Interviewer: The starting design is a 94-residue minibinder with this sequence: GRGERLARERQILLAIFYRLAVRFAEDGLNDEEISDAFEQARDWALDRYPGFTERDVLEMQLEALEAAMRDLGLGGNPDHNAARERLKRLVAAA

Its target is a DUF4258 domain-containing protein from a Campylobacterota bacterium: MIKFTRHSLERMNNRGISKEMIMLTIQYGENIKDKIILNCKIIKNILTKVNVEMKSKLLKLLDKGGITVVMADDASIITVYNCNR

Modelled complex:
């Protein structure tokens, strides 16, 4: 179960990172230790494997360069930031 | 006791913030991204560990960032230096 605080959601939204983008990252991202990465390479690889609605959402995320989600052991989100690759 | 719990929780948070600081270097974050990520992590920590004040968490983030910068040789990195100086200002203001 993914946990968001109201204040963190507001700040992420102001930065152009939506709850939907975070959920897509958790669903389709690669797990590397304590983070989940959904970078441009990974997005491009899965675009041919998803339906039209999902493809549109992933294309928006690709346009932003993807994101990294860092999570605690209890599935709460510590921080999110844009990928540099 | 409460004192023992807070000491344990402080070590947990220091470890988390240290690992974040290492991740920032590995992922090539700039100063604004580092500061923003630490702000998010601060909000998370204050919610998860209500026994700490904002000043407590800021001090822990500064300590962790300085430790990571020492261990990774980042003393000359302008983005990490700027993030460190911002944390110092926030501690002073808190």
């Amino acid at each position: 179960m993914i946990k968001f605080t109201r204040h963190s959601l507001e700040r992420m939204n102001n930065r152009g990172i939506s709850k939907e983008m975070i959920m897509l990252t958790i669903q389709y991202g690669e797990n590397i230790k304590d983070k989940i990465i959904l970078n441009c390479k990974i997005i491009k690889n899965i675009l041919t494997k998803v339906n039209v609605e999902m493809k549109s959402k992933l294309l928006k995320l690709l346009d932003k360069g993807g994101i990294t989600v860092v999570m605690a052991d209890d599935a709460s989100i510590i921080t999110v930031y844009n990928c540099n690759r | 006791g409460r004192g023992e719990r807070l000491a344990r929780e402080r070590q947990i948070l220091l470890a988390i913030f240290y690992r974040l600081a290492v991740r920032f270097a590995e992922d090539g974050l700039n100063d604004e991204e580092i500061s923003d990520a630490f702000e998010q992590a601060r909000d998370w920590a204050l919610d998860r560990y209500p026994g700490f004040t904002e000043r407590d968490v800021l001090e822990m983030q500064l300590e962790a960032l300085e430790a990571a910068m020492r261990d990774l040789g980042l003393g000359g990195n302008p983005d990490h230096n700027a993030a460190r100086e911002r944390l110092k200002r926030l501690v002073a203001a808190a």

How do they fit together?

Designer: Every structure and outcome here is computed, with effects drawn from comparing predicted interfaces rather than from measurement. On the binder's first helix, L20 rests against target V70, R23 pairs with target D34, and D27 reaches target K35 and Y81. On the second, D36, E39 and D43 face the target's R11 and R15, Q40 meets a target strand, and W44 lies against target A72 and I78.

Interviewer: Would ordering D27H/L29T/E39A give me a better binder?

Designer: No, a far worse one is predicted. Originally, D27 forms a salt bridge with target K35, loop residue L29 touches target Y81, and E39 pairs with target R15. The mutant cannot be placed reliably, so its contacts are unknown. Removing acids from a basic interface is a plausible cause.

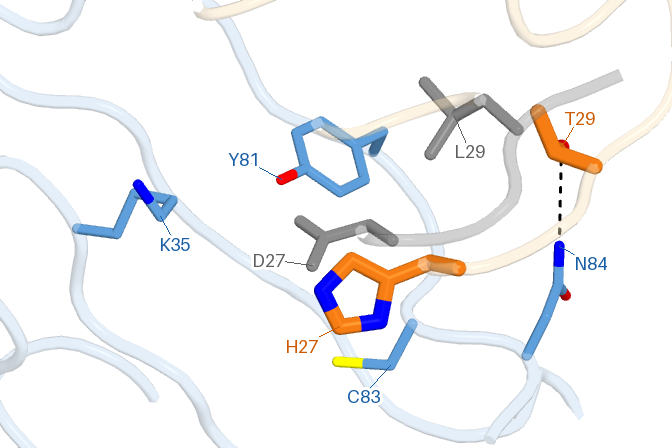
D27H and L29T near target K35 and Y81, with old side chains gray, new ones orange and target residues blue. Only one of the repeated predictions is pictured each time, with dashes for its possible hydrogen bonds; the text counts only contacts that most of the models share.

Interviewer: Would you expect Q40D to help the binder engage the target?

Designer: Yes, it is predicted to help greatly, and this design becomes the current lead. Glutamine hydrogen-bonds to target T79 and the V80 backbone. Aspartate keeps the T79 bond and adds salt bridges to target R11 and R15. That charge pairing seems to outweigh the losses, which include binder D36's bridge to R15.

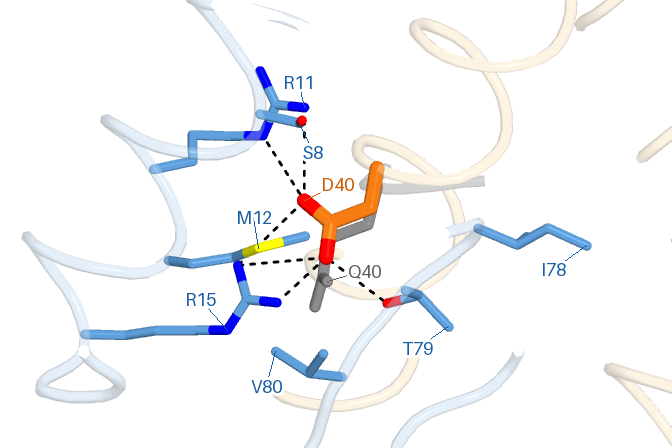
Q40D among target R11, R15, T79 and V80.

Interviewer: With R23M/D40E/D47E, would the binder hold on more firmly?

Designer: No, less firmly, by prediction. M23 touches target D34 and V70 but cannot form arginine's salt bridge. E40 keeps the target arginines and extends to S8 and M12, while E47 only grazes target T5, where D47 rested. The contacts don't single out a cause.

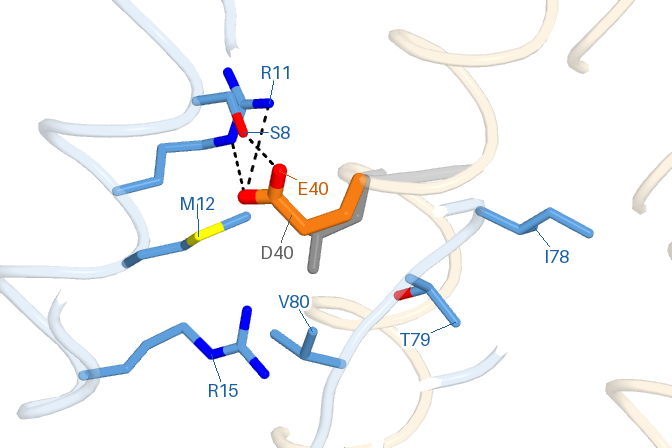
D40E with target S8, R11, M12 and R15.

Interviewer: Is D27H/G28D/D47E expected to increase affinity?

Designer: No, a decrease is expected. H27 still leans on target Y81 but loses the hydrogen bond to it and the bridge to target K35. E47 stays against target T5. New bridges, from binder D28 to target R85 and binder E26 to target K35, apparently don't compensate.

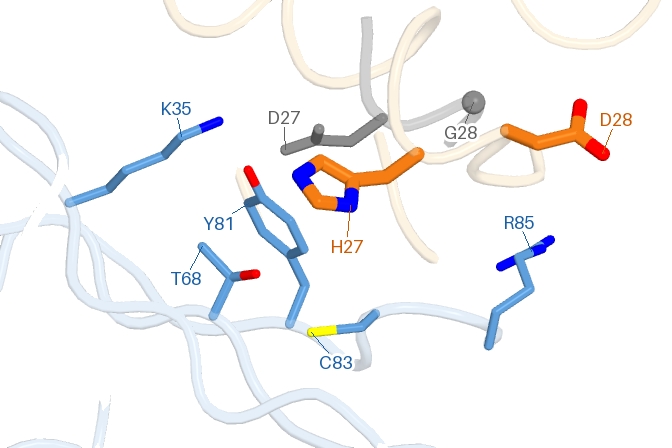
D27H and G28D near target K35, Y81 and R85.

Interviewer: Would D47N be a step backward?

Designer: No, the prediction is more like standing still, so the current lead stays. Either side chain rests against target T5, suggesting that this contact needs no charge.

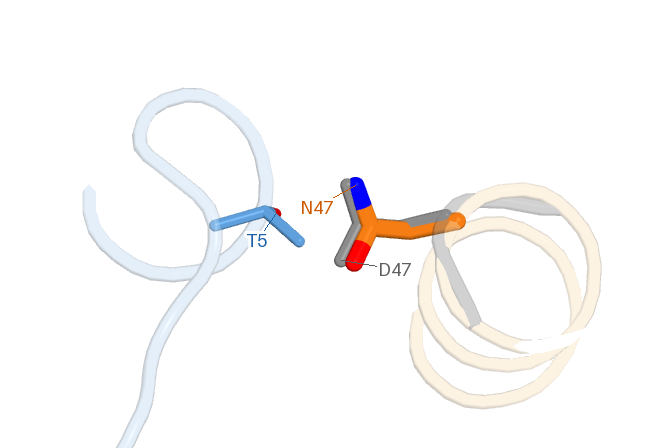
D47N beside target T5.

Interviewer: Would I get a better binder by ordering L20M/D43E/W44H?

Designer: No, it is modelled as much worse. M20 leaves target V70, and E43 trades the bridge to target R11 for a hydrogen bond to T5. H44 keeps target S76 and I78 but loses A72. Binder A41's backbone hydrogen bond to target I78 also goes. Poorer nonpolar packing may contribute, but no mutation is isolated.

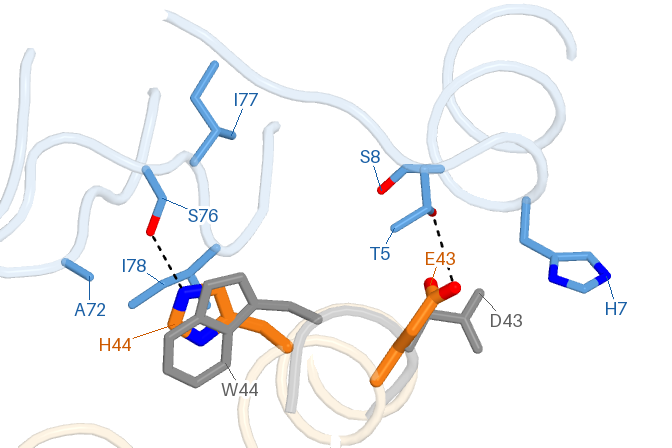
W44H and D43E near target T5, A72, S76 and I78.

Interviewer: Should D40N help engagement?

Designer: No, it is expected to hinder it severely. Asparagine is about aspartate's size but neutral, and the bridges to target R11 and R15 give way to a hydrogen bond with R11. Since neutral glutamine also fares far worse than aspartate, charge probably matters here.

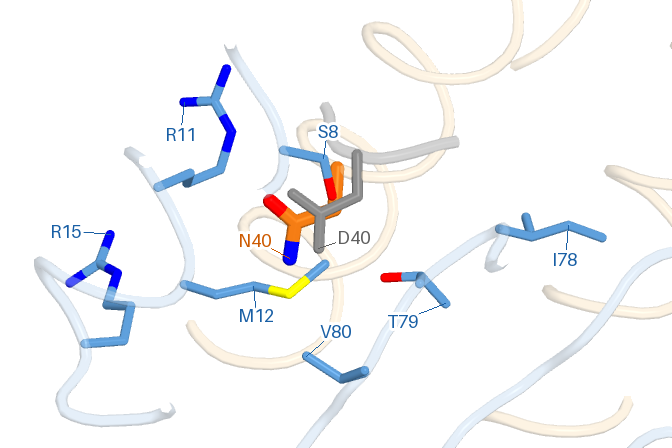
D40N with target R11, R15 and T79.

Interviewer: Had the design carried E39Q, would its grip be firmer?

Designer: No, about as firm in the prediction, and the mutation isn't kept. In the current lead, E39 bridges to target R11. Glutamine stays against it without the charge, perhaps tolerably because binder D40 and D43 already pair with that arginine.

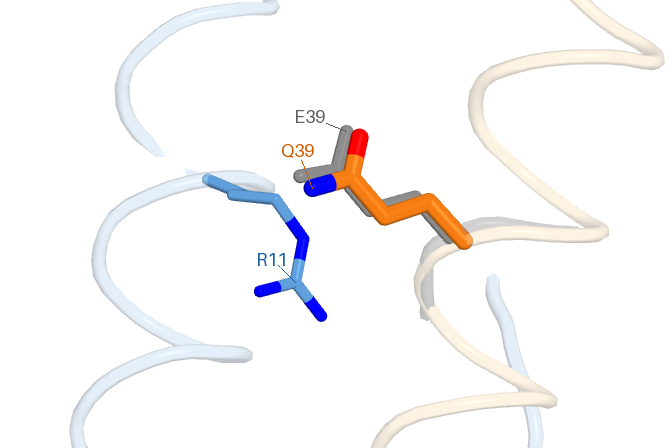
E39Q beside target R11.

Interviewer: Is higher affinity expected from L20M/L29I/R48Y?

Designer: No, a large drop is expected. I29 preserves the contact with target Y81, but M20 again leaves target V70, and Y48 lies against target S76 instead of bridging to D74. Binder A41 loses its backbone bond in both methionine designs, so M20 may disturb the fit, though other mutations accompany it each time.

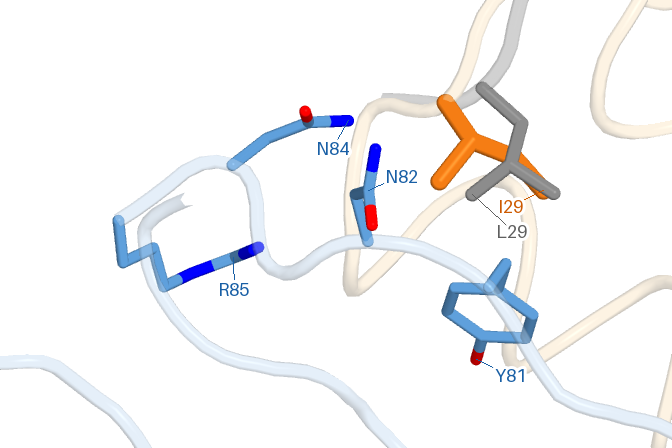
L29I near target Y81 and R85.

Interviewer: Would L20A set the binder back?

Designer: No, predicted binding hardly moves, and the current lead stands. Alanine gives up target V70 and finds no lasting partner. Meanwhile binder F24 meets target Y81 and binder D40 meets target M12, which may offset the loss.

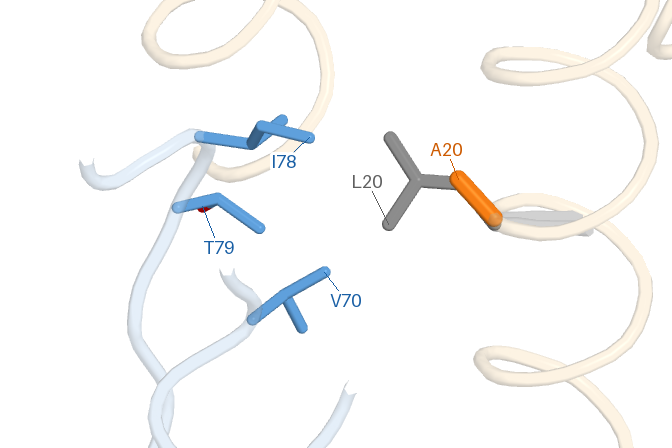
L20A near target V70, I78 and T79.

Interviewer: If I ordered D27R, would I have a better binder?

Designer: No, the prediction is far worse. Aspartate's links to target K35, Y81 and R85 are replaced by a hydrogen bond to the target's C83 backbone. A long, positive side chain probably suits this site poorly, with a lysine so close.

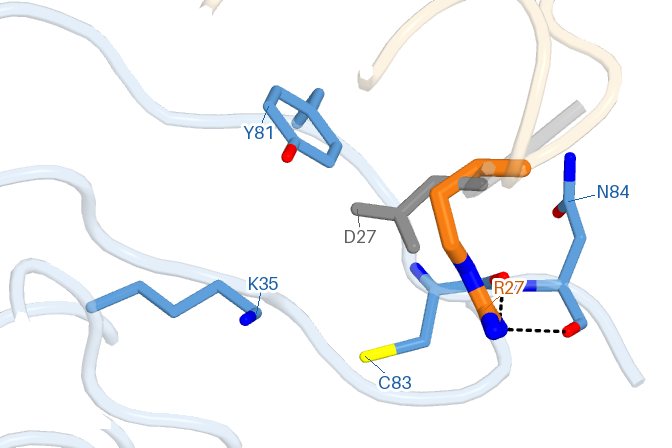
D27R with target K35, Y81 and C83.

Interviewer: Do you expect L20K to help it engage?

Designer: No, modelled engagement suffers badly, and no dependable arrangement emerges. Alanine shows that leucine's contact with target V70 can be spared, so the likelier trouble is putting a long, charged side chain against a nonpolar patch.

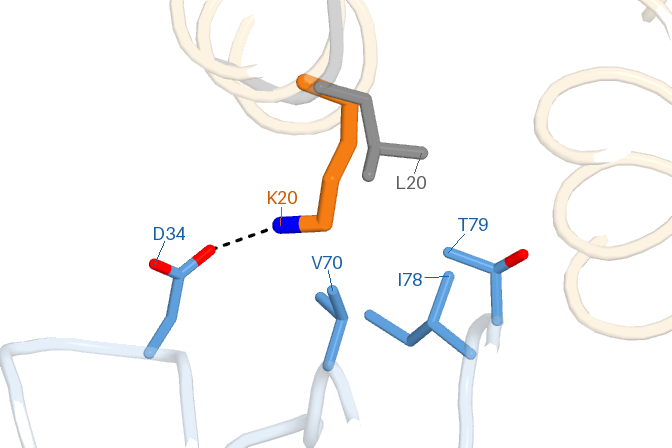
L20K near target D34, V70 and I78.

Interviewer: Would D40E/D43S/D47L make it hold more tightly?

Designer: No, the computed hold is looser. E40 bridges to target R11 but no longer R15. S43 exchanges its R11 bridge for a hydrogen bond to target S8, and L47 only brushes target T5. Weaker pairing with the arginines could explain it.

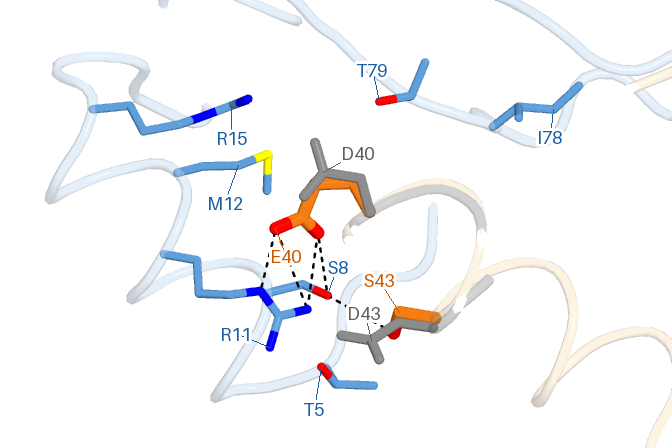
D40E and D43S near target S8, R11 and R15.

Interviewer: Should affinity rise with E33R/A37L/D43I?

Designer: No, it is expected to fall. On the second helix, R33 swaps a bridge to target R85 for a bond to the target's N82 backbone. L37 touches target Y81 instead of T79, and I43 meets target R11 without pairing charges. Binder R23 and D27 lose their bridges too, so the cost may be spread widely.

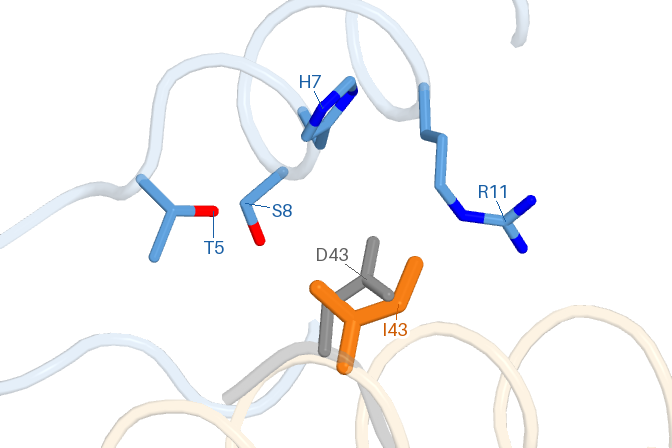
D43I with target S8 and R11.

Interviewer: Would D36E/D40G/R48H be a backward step?

Designer: Yes, predicted binding worsens sharply. E36 gains a bridge to target R15, but G40 has no side chain to pair with the arginines, and H48 scarcely reaches target D74, the former partner of R48. The new bridge seems too little to repay those losses.

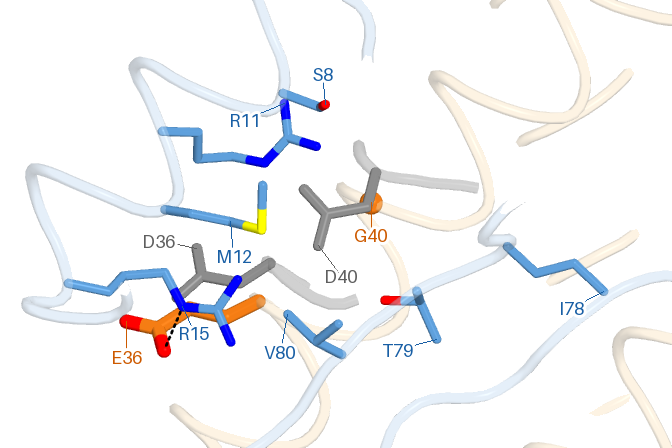
D40G and D36E near target R11, R15 and T79.

Interviewer: Would ordering L29V/D40L/A41K improve on what I have?

Designer: No, expect a far worse binder, with no trustworthy placement to inspect. In the current lead, L29 touches target Y81, D40 pairs with the target arginines, and A41 bonds backbone to backbone with target I78. Leucine removes the acid and lysine might crowd that close approach, but this is inference.

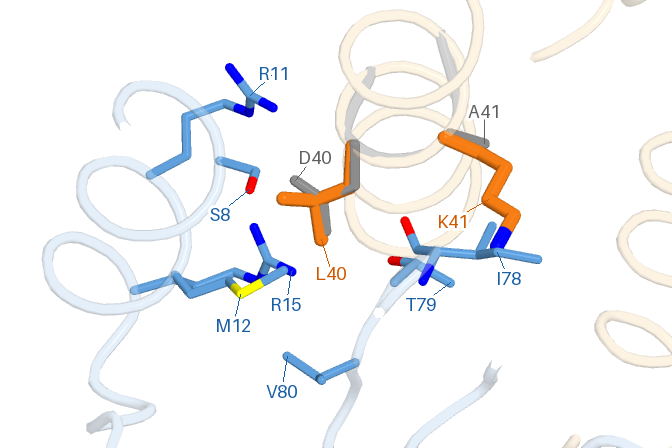
D40L and A41K laid onto the earlier design's pose, near target R11, R15 and I78.

Interviewer: Would you expect R19Q/R23D/W44Y to aid engagement?

Designer: Yes, it is predicted to help, and this becomes the current lead. Q19 settles against target D34, which R19 only skimmed. D23 turns a like-charge encounter with target K35 into a salt bridge, although it now faces a like charge in its former partner, target D34. Y44 keeps target A72 and I78 and hydrogen-bonds to D74 instead of S76. Binder E26 also gains a bridge to K35, while binder A41's backbone bond disappears. The credit can't be divided among the mutations.

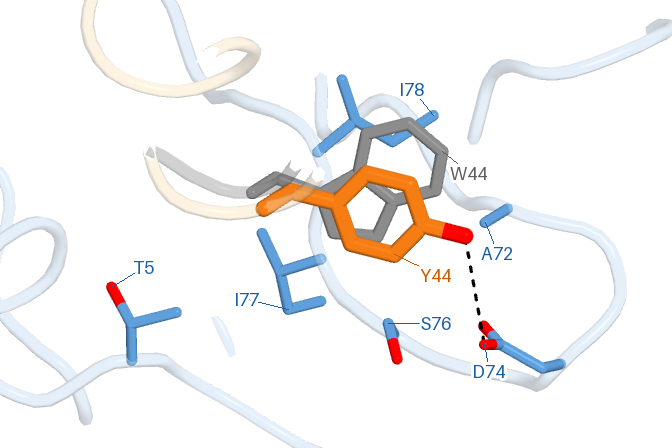
W44Y with target A72, D74, S76 and I78.

Interviewer: Which design is best overall?

Designer: That one, carrying R19Q/R23D/Q40D/W44Y. It is predicted to bind far better than the start, with a confidently modelled interface: GRGERLARERQILLAIFYQLAVDFAEDGLNDEEISDAFEDARDYALDRYPGFTERDVLEMQLEALEAAMRDLGLGGNPDHNAARERLKRLVAAA

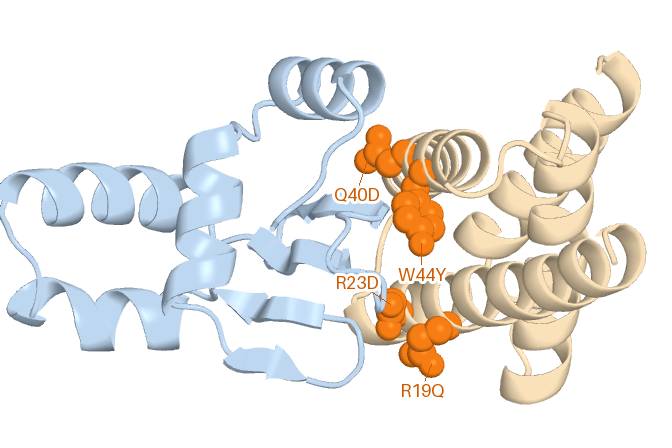
The final complex, with the target pale blue, the binder pale orange and side chains that differ from the start as orange spheres.

Interviewer: So what does this target want from a binder?

Designer: The predictions favor well-placed acids facing its basic residues. The clearest are binder D40, against target R11 and R15, and binder D27, against target K35 and Y81. With less certainty, because the mutations came in groups, they favor binder D43 for target R11, binder R48 for target D74, and Q19 and D23 together with an aromatic Y44 over target A72 and I78.

Binder positions 39 and 47 each tolerate a neutral amide, and position 20 accepts leucine or alanine. The predictions argue against a neutral residue at 40, arginine at 27 and lysine at 20. Glutamate at 40, histidine at 27 and methionine at 20 also warrant caution, though none appears on its own.